Student: The target is a putative lumazine-binding protein from Cellvibrionales: MAAQKLQHFSDHLEIQSVLNLYASAIDKRQWSQLEQVFTPDAVANFIGIGQFDGRQAITDLISSVLCQCAATQHLLGNYEIQVNGDEAHTTCYLSAMHAGLGDYEGKTLTVWGEYTDKLVRTPEGWRITHRQLDSIFAQGDIGLNA

The starting antibody Fv, numbered sequentially along each chain, is: VH: QVQLQESGPGLVKPSETLSLTCTVSGFSVGLNFWHWVRQAPGKGLEWLGVILPGGSTYYNTPFTSRLTISVDTSKNQFSLKLSSVTAADTAVYYCARISIQFDSHWGQGTLVTVSS VL: EIVLTQSPDFQSVTPKEKVTITCRASQSVSRDLHWYQQKPDQSPKLLIKHASTLASGIPSRFSGSGSGTDFTLTINSLEAEDAATYYCQQSFRVQSTFGQGTKLEIK

Here is the predicted structure of the unmutated complex.
């Protein structure tokens, strides 16, 4: 009863922390921190681009795009987290600001989207095994069109 | 205002390298997703490959050993090279920009004939 | 490799008819399926993106539906200018593929 409710809150908080770590890690270009976010064999589907198999391929895609930007800020919210034993399914909203470089200095591009994720409990904590990004809308122009 | 224009030789000899350039206006070539697609006479569309910001490339599997896509940021161009061509590579070649939101811009296409 | 199979290959149609074209994927592509129109000697033109979203400037008589493996392009009340070849395309994998095409002729 009380112990089950505590475990439930602990799992929700840890899962949310993994989702938040993704956002902070990529904004700070701390690519090795994605080892604390994804399993090694994780799969990501970026609607409009394609499916990428493995944490390294996911990291390579994200870094190739974000390193063409100045500052970025990925804000997450409206988390919906469903835990079933050692597995979890989540959705959350994304608002991601991207500042331009060079000829686009002072300009921004904001992307609104939704993450749909599957996670598993590992010995080192919760990790994403499958991620889907739906880009719902974008506004602005930094030469890097979403 | 946004334009993509293919250019290059219209005739290529068998076993040589087909080389095309897409000249881009309205977008930075270094910051966008650039595709090549071809269409053999009377046939359907065939996706060849894409180059991403930062220079990563992905090719259609049959073309991995023969195809190179590259960018030249100083000229705002991206290019296709297809080595060891045969008559089967005769096609109209299109360059295209397709964004993450799947907004697309296509060149007019250029016919390349592979013949001795 | 994801194979897209369109049906029919060819259809002769009368103006104002409702036309339905199908695209079947060899494995699930979620909603990452797009439809193009190509008129003779022209570049392909995007009609429908992500299975059901109308591209900018496309008339509302065009619509798309489906997810997974089975997709449909519908033209309600066909017009003469709709005579063209139609292609589906998947972007579920970065190695994209097109269907073989469906040619529509008026008459």
């Amino acid at each position: 009863m009380a112990a089950q409710k505590l475990q439930h809150f602990s799992d929700h908080l840890e899962i949310q922390s993994v989702l938040n770590l993704y956002a902070s890690a990529i904004d700070k270009r701390q690519w090795s921190q994605l080892e604390q976010v994804f399993t090694p064999d994780a799969v990501a589907n970026f609607i409009g681009i394609g499916q990428f198999d493995g944490r390294q391929a996911i990291t390579d895609l994200i870094s190739s795009v974000l390193c063409q930007c100045a500052a970025t800020q990925h804000l997450l919210g409206n988390y919906e987290i469903q835990v079933n034993g050692d597995e979890a399914h989540t959705t959350c909203y994304l608002s991601a600001m991207h500042a331009g470089l060079g000829d686009y200095e002072g300009k921004t591009l904001t992307v609104w989207g939704e993450y749909t994720d599957k996670l598993v409990r590992t010995p080192e904590g919760w990790r994403i095994t499958h991620r889907q990004l739906d880009s719902i809308f974008a506004q602005g122009d930094i030469g890097l069109n979403a | 205002q946004v334009q993509l224009q293919e250019s290059g030789p219209g005739l290529v000899k068998p076993s040589e390298t087909l080389s095309l350039t897409c000249t881009v206006s309205g977008f930075s070539v270094g910051l966008n997703f650039w595709h090549w697609v071809r269409q053999a006479p009377g046939k359907g569309l065939e996706w060849l490959g894409v180059i991403l910001p930062g220079g990563s490339t992905y090719y259609n599997t049959p073309f991995t050993s023969r195809l190179t896509i590259s960018v030249d940021t100083s000229k705002n161009q991206f290019s296709l090279k297809l080595s060891s061509v045969t008559a089967a590579d005769t096609a109209v070649y299109y360059c295209a920009r397709i964004s993450i939101q799947f907004d697309s811009h296509w060149g007019q296409g250029t016919l390349v004939t592979v013949s001795s | 490799e994801i194979v897209l199979t369109q049906s029919p290959d060819f259809q002769s149609v009368t103006p104002k008819e409702k036309v339905t074209i199908t695209c079947r994927a060899s494995q699930s592509v979620s909603r990452d399926l797009h439809w193009y129109q190509q008129k003779p000697d022209q570049s392909p033109k995007l009609l429908i993106k992500h299975a059901s979203t109308l591209a900018s400037g496309i008339p509302s008589r065009f619509s798309g539906s489906g997810s997974g493996t089975d997709f449909t392009l519908t033209i309600n009340s066909l017009e003469a200018e709709d005579a063209a070849t139609y292609y589906c395309q998947q972007s579920f994998r970065v190695q994209s593929t097109f269907g073989q095409g469906t040619k529509l002729e008026i008459k």

Tutor: The structures here are modeled, so every effect on binding is a prediction rather than a measurement.

Student: The first trial is VH Asn32→Leu/Pro53→His. How does it fare?

Tutor: It ranks lower, so the starting design remains the parent. In CDR-H1, Asn32 hydrogen-bonds to target Asn145 and the Gly143 backbone, while Pro53 in CDR-H2 rests against target Leu144. Leucine's side chain cannot make those bonds, and histidine may fit poorly in proline's place. The variant has no reliable pose, so either could be responsible.

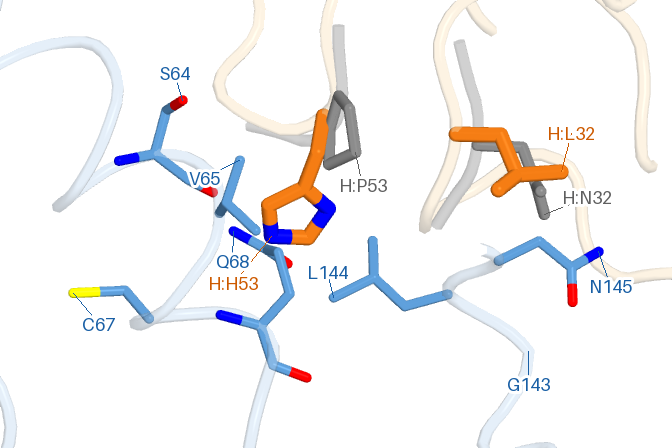
VH Asn32→Leu/Pro53→His overlaid on the parent's pose, with old side chains gray, new ones orange and target residues, including Gly143, Leu144 and Asn145, blue. Here and below, any dashes link polar atoms that lie close in one sampled model; the text goes by what most predictions agree on, which may be fewer bonds.

Student: What about VH Phe33→Val/Ser56→His/Gln101→Asn?

Tutor: This also ranks below the parent. VH Phe33 lies against target Ile49, whereas VH Ser56 and Gln101 only graze the target. Valine may be too short to cover that nonpolar side chain, but three substitutions and an uncertain pose leave the cause open.

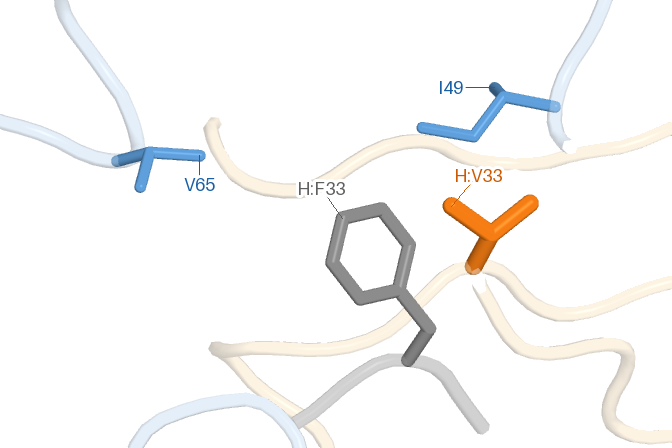
VH Phe33→Val beside target Ile49 and Val65.

Student: And VH Leu52→Phe on its own?

Tutor: It ranks far higher and becomes the parent. Leucine at this CDR-H2 position contacts target Leu61; phenylalanine reaches the target's Phe52 and Ser64 as well. The broad ring probably fills the space between the target's strand and helix better. The pose shifts too: VH Tyr58 leaves target Phe52 and hydrogen-bonds to Asp60, VH Pro53 meets target Ser64, and VH Phe33 loses target Ile49.

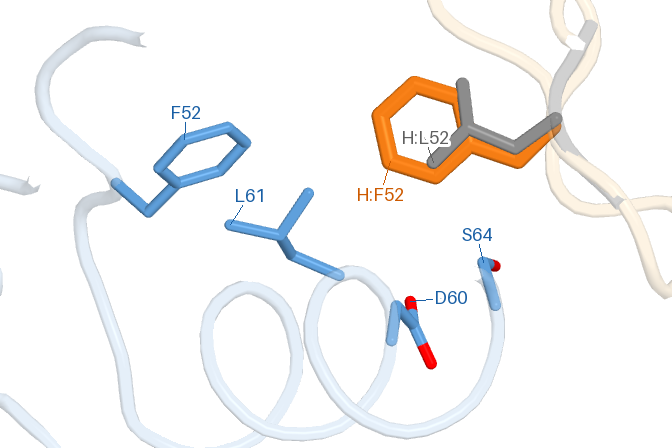
VH Leu52→Phe near target Phe52, Asp60, Leu61 and Ser64, with the old binder overlaid on the new pose.

Student: What does VH Phe52→Lys/Ser99→Val/Ile100→Phe do?

Tutor: The design ranks far lower and cannot be placed with confidence. Lysine puts a flexible, charged chain where the ring meets target Phe52 and Leu61, a likely mismatch. In CDR-H3, Ile100 sits against target Ile49 and Val65, where phenylalanine might be crowded, while Ser99 makes only slight contact. Their separate effects are unknown.

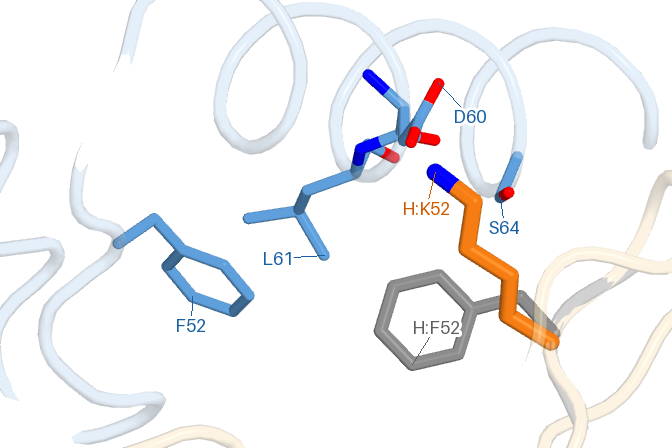
VH Phe52→Lys overlaid on the parent's pose, near target Phe52, Asp60, Leu61 and Ser64.

Student: How does VH Gln101→Arg/VL Phe92→His compare?

Tutor: It ranks far higher, and both substitutions carry forward. VH Gln101 contacts target Asn145, yet arginine merely brushes Leu144. In CDR-L3, histidine keeps phenylalanine's packing and backbone hydrogen bond with target Gln51. Neighboring VL Arg93 gains contact with Gln51, while VL His50 loses a bond to the target's Gly48 backbone. These small changes do not explain so large a gain.

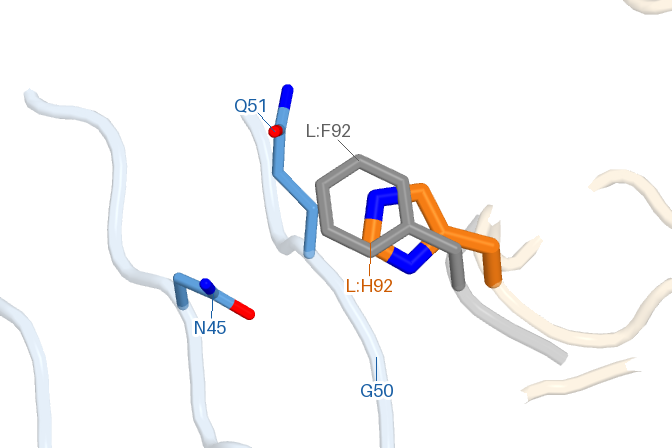
VL Phe92→His beside target Asn45, Gly50 and Gln51.

Student: What happens with VH Ser104→Ala?

Tutor: The rank is about the same, and the parent stays. Neither residue at this CDR-H3 position makes steady contact with the target, which is probably why removing the hydroxyl matters little.

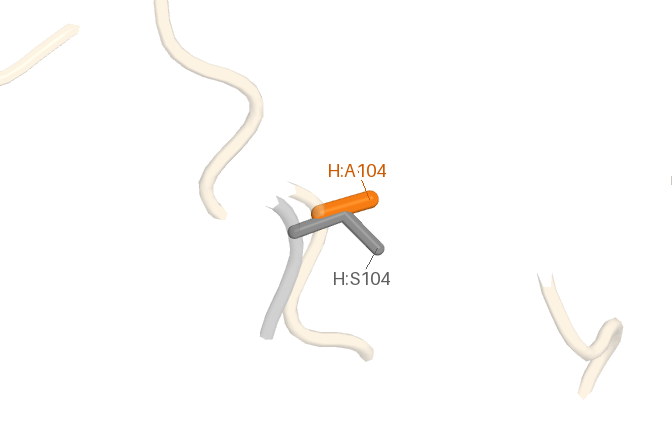
VH Ser104→Ala, with no target residue close enough to draw.

Student: And VH Phe52→Leu/VL Ser91→Thr?

Tutor: That pair ranks far lower. The parent's VH Phe52 touches target Phe52, Asp60, Leu61 and Ser64, and leucine retains only Leu61. VL position 91 skims the target around Ile49 and Gly50 with either side chain. Since the earlier single substitution favors phenylalanine over leucine, losing the ring is the likely cause.

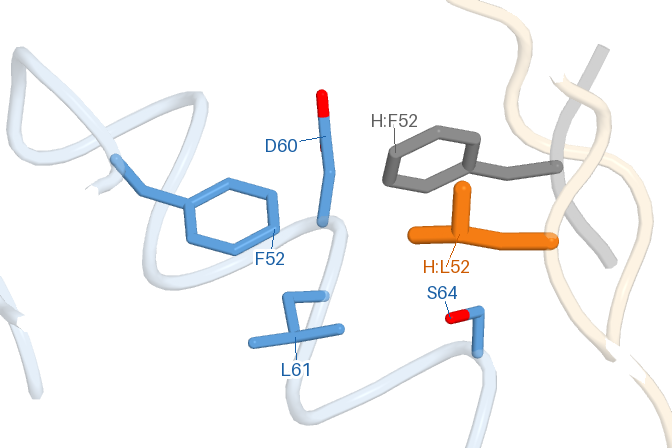
VH Phe52→Leu among target Phe52, Asp60, Leu61 and Ser64.

Student: What comes of VH Phe33→Lys/Tyr58→Lys?

Tutor: A far lower rank. In this parent, VH Phe33 rests on target Ser64, and VH Tyr58 lies against target Ala57 and Asp60, hydrogen-bonding to the latter. Neither lysine finds a steady contact, and VH Phe52 loses target Leu61 and Ser64. Even near an aspartate, positive charge seems a poor replacement for rings that lie along the helix.

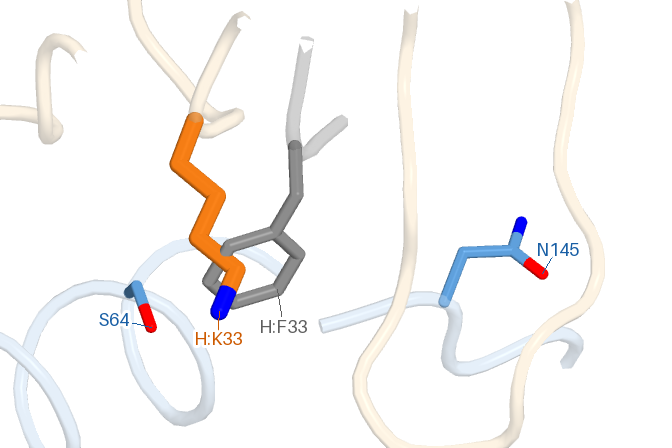
VH Phe33→Lys near target Ser64 and Asn145.

Student: Does VL Ser30→Gln change anything?

Tutor: It ranks about level with the parent and is not kept. Serine in CDR-L1 has no steady contact, while the longer glutamine hydrogen-bonds to target Asn45. VL His50 also regains its bond to target Gly48. Such bonds may do little more than replace bonds to water.

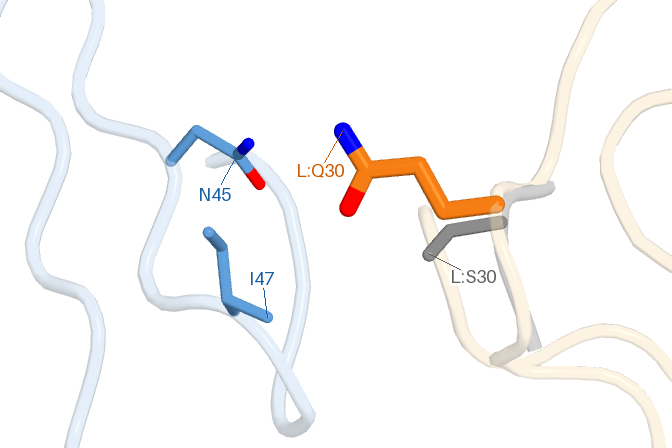
VL Ser30→Gln beside target Asn45 and Ile47.

Student: How about VH Pro53→Leu/VL Asp32→Ile/VL Arg93→Ser?

Tutor: It ranks far lower, with no dependable pose. VH Pro53 sits against target Ser64 and may help shape CDR-H2. VL Arg93 contacts target Gln51 and forms a salt bridge with Asp53, which serine cannot do. VL Asp32 only skims target residues Gly48 to Gly50. Loop shape and charge pairing are both plausible losses, though neither is isolated.

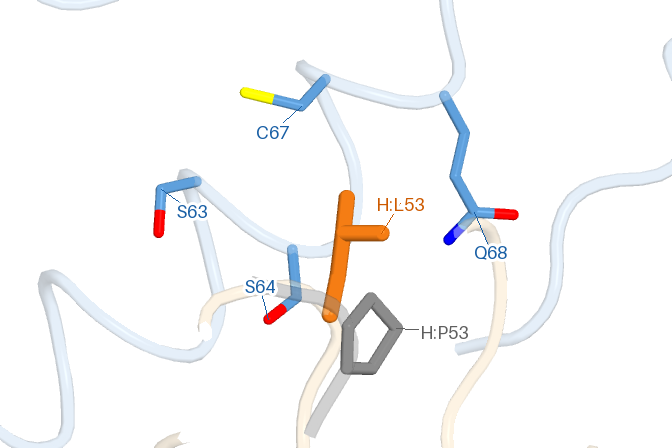
VH Pro53→Leu near target Ser63, Ser64, Cys67 and Gln68.

Student: Where does VL Asp32→Asn/His92→Phe land?

Tutor: About even with the parent, which stays. VL Asn32 turns a glancing contact into a hydrogen bond with the target's Ile49 backbone. VL Phe92 adds contact with target Gly50 and keeps the bond to Gln51. That bond joins two backbones, which may be why either ring supports it.

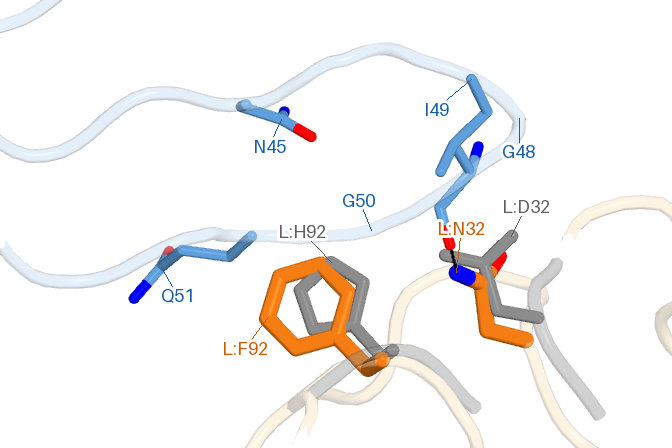
VL Asp32→Asn/His92→Phe beside target Asn45, Gly48, Ile49, Gly50 and Gln51.

Student: And VH Phe52→Pro/Tyr58→Thr?

Tutor: This ranks far lower, and its placement is uncertain. Both CDR-H2 rings that meet the target helix around Asp60 are removed. Proline lacks phenylalanine's reach and constrains the backbone, while threonine's hydroxyl probably falls short of where tyrosine's bonds to that aspartate.

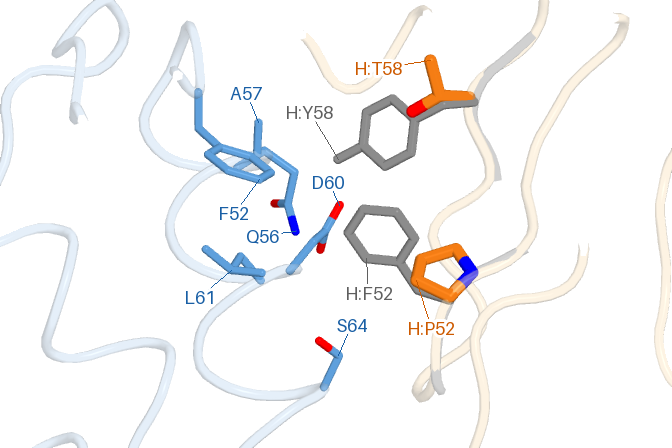
VH Phe52→Pro/Tyr58→Thr overlaid on the parent's pose, near target Phe52, Ala57, Asp60, Leu61 and Ser64.

Student: What about VH Tyr58→Val alone?

Tutor: It too ranks far lower. Valine makes no steady contact, giving up the packing with target Ala57 and Asp60 and the hydrogen bond to Asp60. The pose shifts, and VH Phe52 and Pro53 both lose target Ser64. New CDR-H1 contacts with target Ile49, Gly143 and Asn145 do not compensate. Tyrosine appears to hold CDR-H2 against the helix, though this trial cannot separate its ring from its hydroxyl.

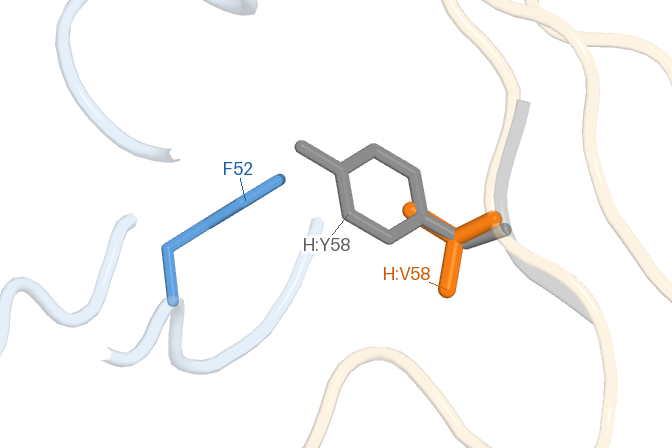
VH Tyr58→Val near target Phe52, with the old binder overlaid on the new pose.

Student: How does VH Arg101→Leu/VL His92→Phe do?

Tutor: Far lower than the parent. VH position 101 trades a faint contact with target Leu144 for one with Ala146, and VL position 92 keeps its hold on target Gln51. Yet the pose moves, separating VH Phe52 from target Ser64 and VH Ile100 from target Ile49. Because VL His92→Phe is tolerated alongside Asp32→Asn, losing arginine is the likelier cause, although its own contacts do not show why.

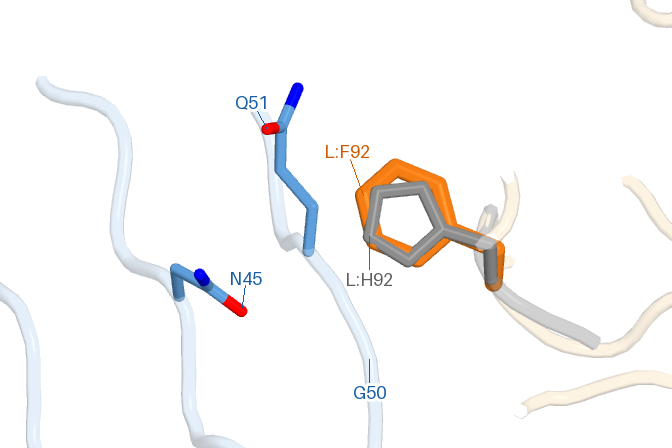
VL His92→Phe beside target Asn45, Gly50 and Gln51.

Student: What is the result of VH Phe52→Ile/VL Asp32→Met/VL His92→Thr?

Tutor: The variant ranks far lower and has no trustworthy pose. Isoleucine is nonpolar but, like leucine, probably cannot span target Phe52, Leu61 and Ser64 as the ring does. The VL substitutions alter side chains facing target residues Gly48 to Gln51 and may contribute as well.

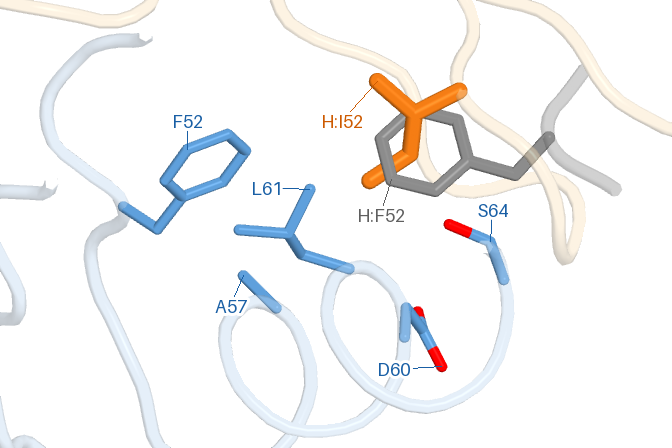
VH Phe52→Ile among target Phe52, Ala57, Asp60, Leu61 and Ser64.

Student: And VH Gly54→Asn/Ser99→Thr/Ile100→Leu?

Tutor: It ranks higher and becomes the parent. VH Gly54 has no steady contact, whereas asparagine, whose amide can both donate and accept, hydrogen-bonds to target Asp60, Ser63 and Ser64. VH Thr99 reaches target Ala146 where serine has no stable partner, and VH Leu100 keeps target Ile49 while adding Leu61 and Ala146. VH Ser56 loses its bond to target Asp60. Both the polar network and the fuller packing may help, but no single substitution can take the credit.

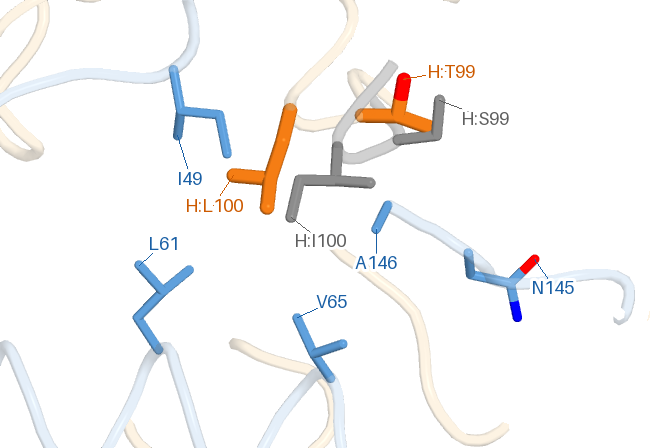
VH Ser99→Thr/Ile100→Leu near target Ile49, Leu61, Val65, Asn145 and Ala146.

Student: Which design is best overall?

Tutor: That one, which ranks far higher than the start and has a confidently predicted interface. It carries VH Leu52→Phe/Gly54→Asn/Ser99→Thr/Ile100→Leu/Gln101→Arg and VL Phe92→His: VH: QVQLQESGPGLVKPSETLSLTCTVSGFSVGLNFWHWVRQAPGKGLEWLGVIFPNGSTYYNTPFTSRLTISVDTSKNQFSLKLSSVTAADTAVYYCARITLRFDSHWGQGTLVTVSS VL: EIVLTQSPDFQSVTPKEKVTITCRASQSVSRDLHWYQQKPDQSPKLLIKHASTLASGIPSRFSGSGSGTDFTLTINSLEAEDAATYYCQQSHRVQSTFGQGTKLEIK

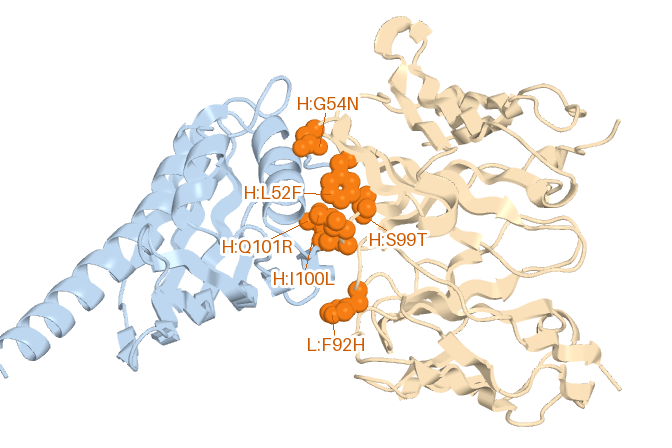
The whole final complex, with the target pale blue, the binder pale orange and side chains that differ from the start as orange spheres.

Student: So what does this target want from a binder?

Tutor: The predictions most clearly favor two aromatic residues in CDR-H2: VH Phe52 spanning target Phe52, Leu61 and Ser64, and VH Tyr58 lying against target Ala57 and bonding to Asp60. Each is supported by a single substitution.

With evidence only from combined substitutions, they also favor a polar amide at VH 54 facing the helix, threonine at VH 99, a nonpolar leucine at VH 100 against target Ile49 and Leu61, and arginine at VH 101. In the final model, CDR-H1 gathers around target Asn145, while CDR-L3 holds the strand through a backbone bond from VL His92 to target Gln51 and a salt bridge from VL Arg93 to target Asp53.

The predictions disfavor smaller or charged replacements for the CDR-H2 rings, and combinations that replace VH Asn32, Phe33 or Pro53 also rank lower. Extra hydrogen bonds from CDR-L1 bring no clear predicted gain, so the priority is to keep CDR-H2 seated on the helix.